Side-chain changes in a minibinder against a Cytophagales phosphohistidine phosphatase

This site on the phosphohistidine phosphatase from Cytophagales combines a pocket lined with arginines and histidines and a neighboring surface of aromatic and aliphatic side chains. A binder that spans both must cover nonpolar groups while giving charged ones a substitute for the water they lose. All structures and binding outcomes described here are computed, and none has been measured.

The target sequence is: MSITLYIVRHAKAEDRAIFMSDFDRELTSDGIMAAARVGRYLHEKGIQPDIIISSPAPRAKSTAKVVAEQVGYDVAQVQLNEKLYEGGPKAYLAAINALPDTTEAAMIVGHNPDVSYLAEFLTHQSIGSMSKGEVVAVSFKELTWAEVSGRTGSMVFQIGPKQIVN

The starting 68-residue minibinder is: QLSPIEKRRQLEENFFDYWAELVIENHGPEAFSDDDDDDLTEEQRKAKFKVPGLTIGEYYEIYLAENQ

Backbone model:
């Protein structure tokens, strides 16, 4: 039995304006379109997560909701986890370890560098910096979510908006 | 008193704190910014997150060996 984690970096966001907090930065029009492209790609591959968790920052939340819409996931059921904003990779791992055992596939949407470090920590892959809107899919064979740990995962794919033509 | 899973989680939390310190020492605290990096080459993307020359996964293996 395998469980699958989809690690997502939020899509392209506006630069921080002088009177705007970093938290409040929103997706650009290009970012929204890129998130939709990624979500449609996942849908065409038959991917629908059982649980989508996102950082509460608007750029991450909007990415999660756009992807959710494309994959047929109820947008109202996207979960927000406050610790995924500036909590480091350990906040992501904690959220993963707390997933219900009934979950076969989960998506977690957040920020660099945390998502990139998380992906490299969980796999044997040299991934580097994930691009905006990119998804890294990681499978864990014969593990519970509580047992997900460093280098216990295998990368299934890595895909981003730049690689998705159309 | 900690279970094997709880011991592993504590080890991992300690490792992530250690890793954060290494990143700050080598790249500065701005390395943790979720900034615009659209202009980076693939080589630059891979290099940006190494300390120095090793990935977080490679450092984790070293960390495990040193903390058995």
């Amino acid at each position: 039995m395998s469980i699958t984690l989809y690690i997502v970096r939020h899509a392209k966001a506006e630069d921080r304006a002088i009177f705007m907090s970093d938290f409040d930065r929103e997706l650009t029009s290009d970012g929204i379109m890129a998130a939709a492209r990624v979500g449609r790609y996942l849908h065409e591959k038959g991917i629908q997560p059982d649980i989508i968790i996102s950082s509460p920052a608007p750029r991450a939340k909007s990415t999660a909701k756009v992807v959710a819409e494309q994959v047929g996931y109820d947008v109202a059921q996207v979960q927000l986890n406050e610790k995924l904003y500036e909590g480091g990779p350990k906040a992501y791992l904690a959220a993963i370890n707390a997933l219900p055992d009934t979950t076969e596939a989960a998506m977690i949407v957040g920020h660099n560098p945390d998502v990139s470090y998380l992906a490299e920590f969980l796999t044997h892959q040299s991934i580097g910096s994930m691009s905006k809107g990119e998804v890294v899919a990681v499978s864990f064979k014969e593990l519970t979510w509580a047992e997900v740990s460093g280098r216990t995962g295998s990368m299934v794919f890595q895909i981003g908006p730049k690689q998705i033509v159309n | 008193q900690l279970s094997p899973i709880e011991k592993r989680r504590q080890l991992e939390e300690n490792f992530f704190d250690y890793w954060a310190e290494l990143v700050i020492e080598n790249h500065g605290p701005e390395a943790f910014s979720d900034d615009d990096d659209d202009d980076l080459t693939e080589e630059q993307r891979k290099a940006k997150f190494k300390v120095p020359g090793l990935t977080i996964g490679e450092y984790y293996e070293i960390y495990l060996a040193e903390n058995q």

Initially, binder helices 1 and 3 lie against target Y117 and F121, while an acidic binder loop, D34 to D38, reaches the basic pocket. Every mutation is in the binder, and each mutant is built on and compared with the best design so far.

With V23K and I56F, predicted affinity falls sharply. In helix 1, K23 replaces a nonpolar contact with target Y117 by a hydrogen bond. In helix 3, F56 still meets target Y117 and F121 but loses E120, and binder F15 separates from target F121. An added charge and a bulkier ring may both fit this aromatic surface poorly.

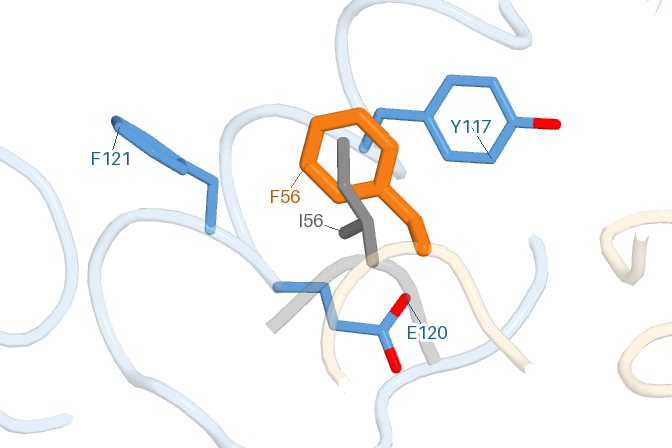
I56F is shown with the old side chain in gray, the new one in orange, and target Y117, E120 and F121 in blue. Each close-up shows one of several predicted models, with close polar atoms joined by dashes; some don't hold up in repeat predictions, and the text doesn't count them.

The F32S, R45D and G57P mutant is predicted to bind more weakly. Loop residue 32 loses its hold on target P113. In helix 2, D45 removes a positive charge from near target R9 and K162, but gives up the arginine's hydrogen bonds to target S129 and S131. These losses apparently outweigh the new packing of P57 against target E120, H124 and Q125.

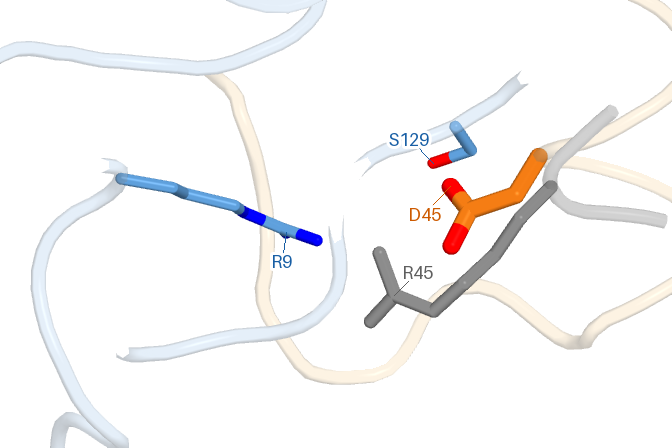
R45D is shown with target R9 and S129, the old binder superposed on the new pose.

Combining E12F, W19A, D34Q and R45S greatly reduces predicted binding, and the mutant cannot be placed reliably on the target. Previously, binder E12 touched target L93 and F121, W19 lay against target Y117, D34 formed salt bridges with target R9 and R59, and R45 bonded to target S129 and S131. With so many regions disturbed, no single cause can be assigned.

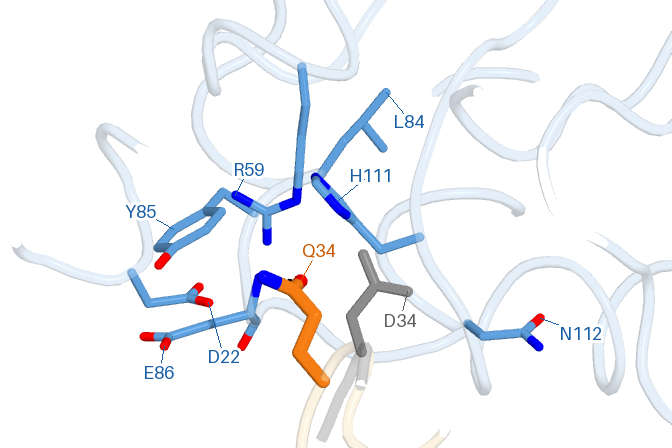
D34Q is shown with target residues including R59, H111 and N112.

F16D, D36H, D38Y and R45L together underperform badly in silico, leaving the binding geometry uncertain. Aspartate puts a charge where binder F16 covered target P89, K90 and F121. The loop loses carboxylates that paired with target K12 and K132, and leucine cannot reproduce the side-chain hydrogen bonding of R45. Any of these could contribute.

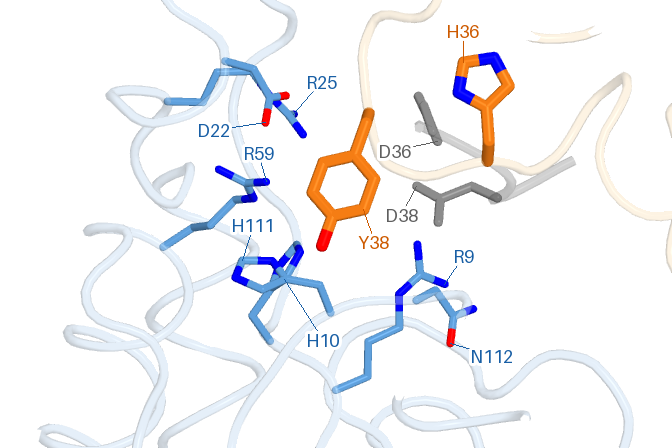
D38Y and D36H are overlaid on the earlier design's pose, with target residues including R9, H10, R25 and R59.

The R9M, F16Y, V23M and Y60K mutant is predicted to bind far more weakly, also without a dependable pose. Originally, binder R9 rested on target N97, V23 on target Y117, and both F16 and Y60 on target F121. Adding a hydroxyl and a charge around F121 may be costly, although that is only an inference.

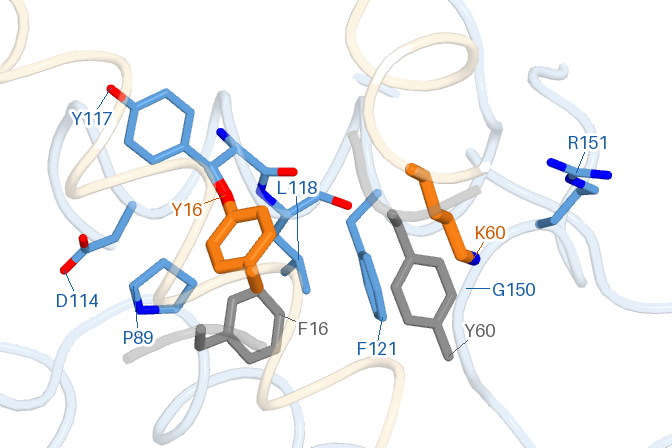
F16Y and Y60K are shown with target residues including P89, Y117, F121 and G150.

Pairing F16Y with G57S is expected to hurt, so the starting design remains the best so far. Y16 keeps target P89 but trades K90 and F121 for Y117, and the salt bridge from binder D17 to target K90 disappears. S57 gains a hydrogen bond to the target T123 backbone. The tyrosine hydroxyl plausibly draws the ring out of its nonpolar seat.

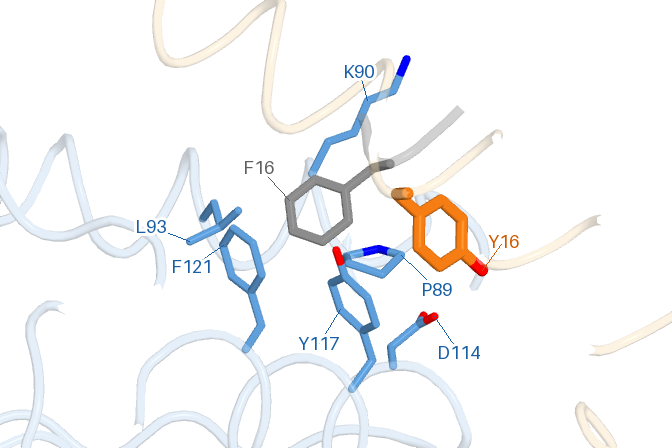
F16Y is shown with target residues including P89, K90, Y117 and F121.

With E12D, E30A, F49Y and E61D, predicted affinity rises, and all four are carried forward. The shorter D12 preserves contact with target L93, F121 and S149, while position 30 stays off the interface. Y49 keeps the ring's packing and adds a hydrogen bond to target N112. D61 retains the salt bridge to target R151 and also bonds to target H124, as does the backbone of binder G57. The gain may come from adding polar contacts while preserving existing ones.

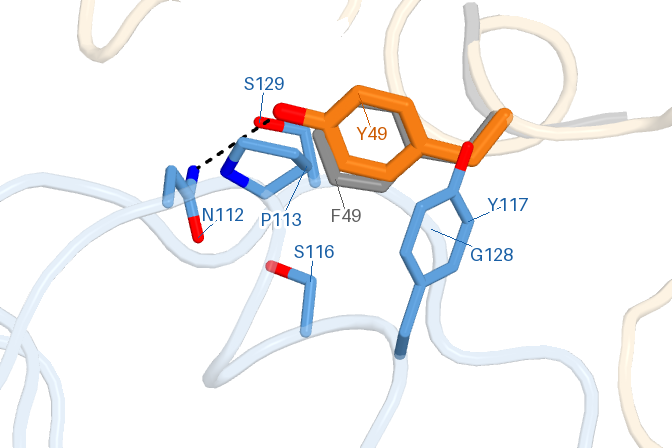
F49Y is shown with target residues including N112, P113, S116 and Y117.

Introducing I5L, Y49F and D61Y reduces predicted binding. L5 touches target A146 and E147 as isoleucine did, and F49 keeps its packing but lacks the bond to target N112. Y61 merely leans on target R151, without the salt bridge or the hydrogen bond to target H124. Position 61 changes most chemically and is a likely contributor.

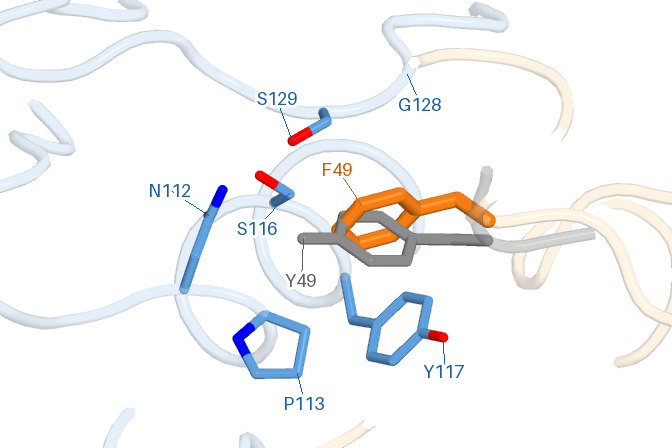
Y49F is shown with target residues including N112, P113, Y117 and S129.

The R9Q, E13A and I62R mutant is predicted to bind more tightly and becomes the best design so far. Binder Q9 stays against target N97, and its amide adds a hydrogen bond to the target A146 backbone. Position 13 only grazes target K90 before and after, and position 62 has no lasting contact. The new bond is a plausible explanation, though Q9 is not tested alone.

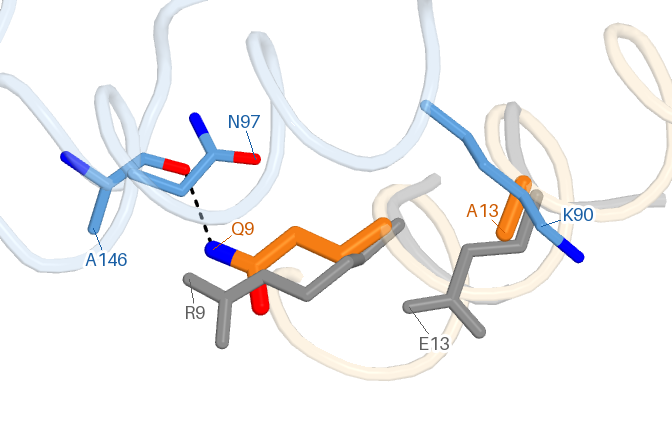
R9Q and E13A are shown with target K90, N97 and A146.

When R8Y, D17W and S33A are added, predicted affinity falls. Binder R8 had hydrogen-bonded to target S149, and D17 had paired with target K90, whereas neither aromatic replacement holds a stable contact. Position 33 remains marginal. The polar partners of helix 1 seem poorly served by large rings.

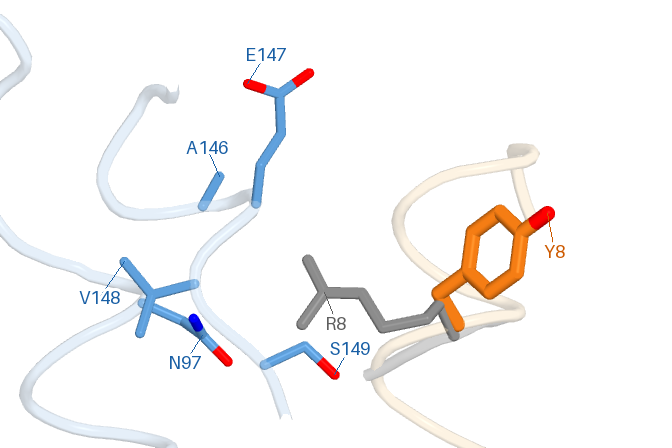
R8Y is shown with target residues including A146, E147 and S149.

S33D with P52D improves predicted binding, and both are kept. D33 only brushes target N112 and P113, and position 52 has no persistent partner, so direct contacts do not explain the gain. Elsewhere, binder F16 picks up target L93 and R45 adds a hydrogen bond to target S129, while V23 and F32 lose packing. Extra negative charge near a basic site, or altered loop shape, may be responsible.

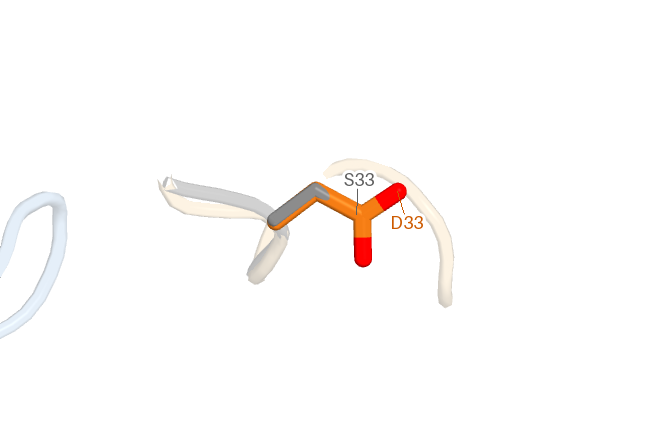
S33D is shown with no target residue near enough to draw.

The R8L, D17Y and D61Y mutant underperforms in silico. L8 touches target S149 but no longer hydrogen-bonds to it. Y17 replaces the salt bridge to target K90 with a hydrogen bond and packing, and Y61 again loses target H124 and the charge pairing with target R151. Contact alone appears to be a poor substitute for complementary polarity here.

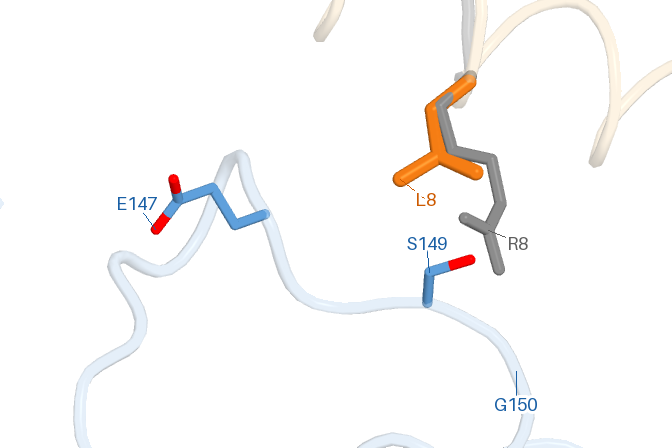
R8L is shown with target E147, S149 and G150.

N14D and K50Q leave predicted binding essentially unchanged and are not retained. Position 14 has no stable target partner in either form, and position 50 only skims target S126. Contacts elsewhere shift in both directions, consistent with peripheral positions that tolerate these changes in charge.

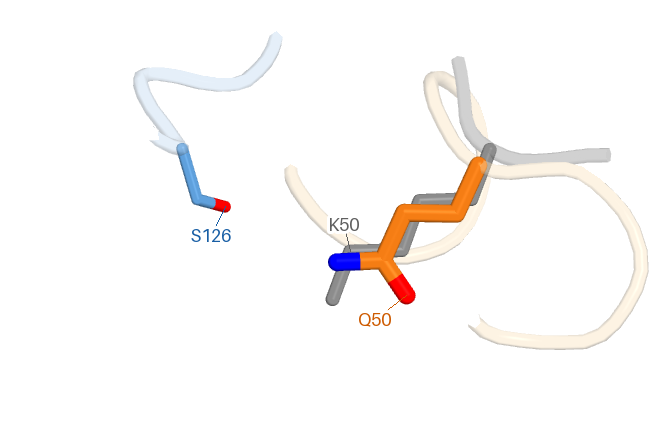
K50Q is shown beside target S126.

With A30E, Y49F and D61S, predicted affinity holds about level, and the best design so far stands. Position 30 remains out of contact. Y49 already lacks its bond to target N112 in this background, and F49 covers the same surface plus target N112 and G128, suggesting that the hydroxyl is dispensable. S61 loses the salt bridge but hydrogen-bonds to target H124 and R151. This points to D61Y as the likelier liability in the earlier mutant containing Y49F.

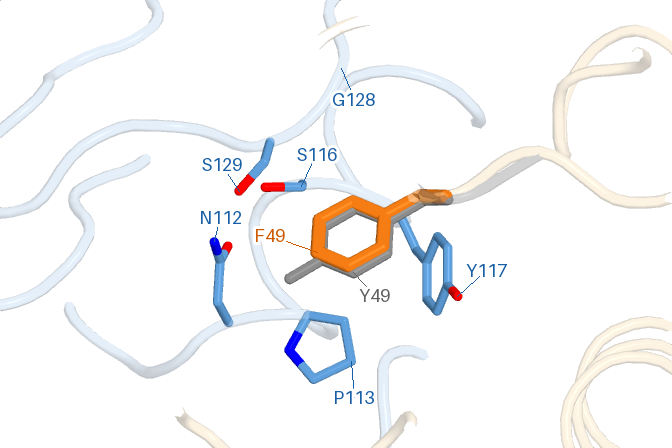
Y49F is shown with target residues including N112, S116, Y117 and G128.

The F32W, D33N and D34A mutant performs about equally in silico and is not adopted. A34 gives up the aspartate's pocket interactions, but neighboring binder D35 takes over the bonds to target H10, R59 and H111. W32 settles against target P89 and Y117, while N33 makes no lasting contact. The pocket appears to accept a carboxylate from either loop position, and the tryptophan may offset some of the loss.

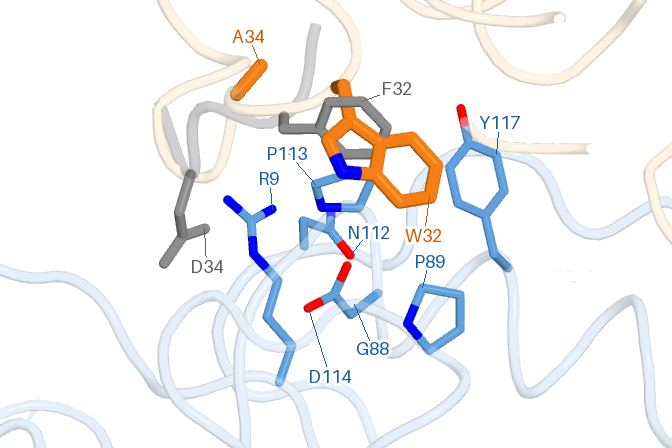
D34A and F32W are shown with target residues including R9, P89, N112 and Y117.

D17W, R45L, I56W and Y60A are together expected to hurt severely, and no trustworthy pose emerges. They remove the acid facing target K90, the arginine bonded to target S129 and S131, and the ring covering target F121, G150 and R151. Tryptophan may also overfill the space that binder I56 occupied between target Y117, E120 and F121.

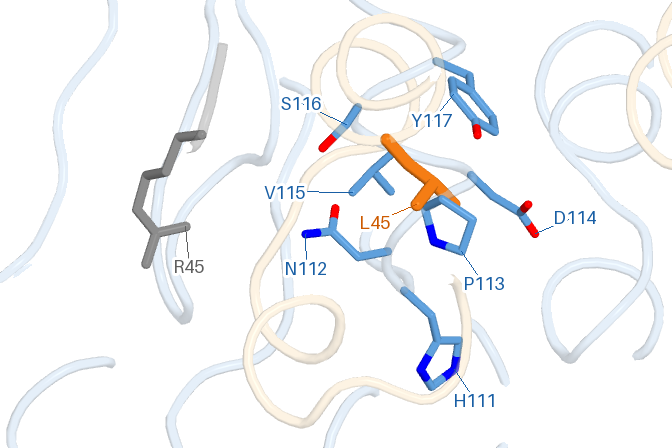
R45L is overlaid on the earlier design's pose, with target residues including N112, P113 and Y117.

For D12I, F16I, D36S and Y49M, predicted binding is reduced. I12 loses target L93 and the hydrogen bond to target S149, and I16 no longer reaches target L93 or F121. S36 relieves a close approach to the like charge of target D15 but forfeits the salt bridge to target K132. M49 keeps much of the ring's packing, so the thinner contact along helix 1 may matter more.

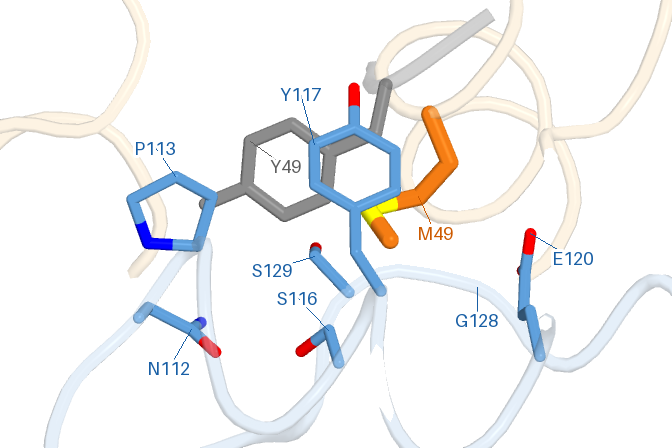
Y49M is shown with target residues including S116, Y117, E120 and S129.

The best design overall carries R9Q, E12D, E13A, E30A, S33D, F49Y, P52D, E61D and I62R. It has a confidently modelled interface and is predicted to bind far more tightly than the starting design.

Its sequence is: QLSPIEKRQQLDANFFDYWAELVIENHGPAAFDDDDDDDLTEEQRKAKYKVDGLTIGEYYDRYLAENQ

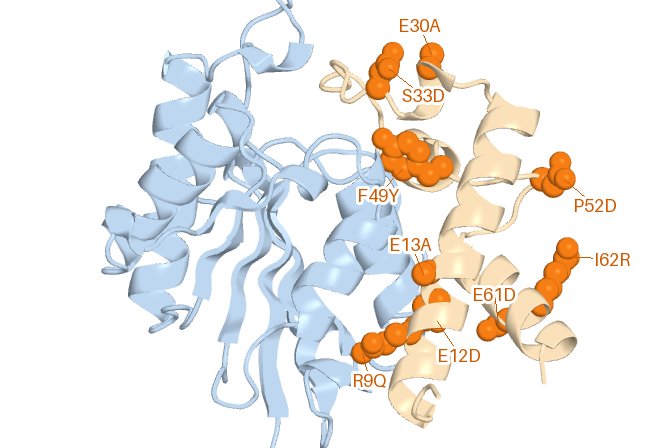
The whole final complex is shown with the target in pale blue, the binder in pale orange, and side chains that differ from the start as orange spheres.

The predictions favor a binder that covers target Y117 and F121 with closely fitted hydrophobic side chains: phenylalanine at 16, isoleucine at 56, aromatic rings at 15, 19 and 60, and either phenylalanine or tyrosine at 49. They also favor an acidic loop that supplies the basic pocket with a carboxylate from position 34 or 35 and pairs with target K12 and K132, together with arginine at 45 to hydrogen-bond to target S129 and S131.

Around that core, the favored binder residues are polar: R8 and D12 for target S149, Q9 for the target A146 backbone, D17 for target K90, and a short aspartate or serine at 61 for target H124 and R151. Since the mutations come in groups, these individual preferences remain inferences. On that basis, the predictions argue against replacing binder F16, R45 or Y60, enlarging I56, stripping several acids from the loop, or placing bulky hydrophobic or aromatic side chains at 8, 17 or 61.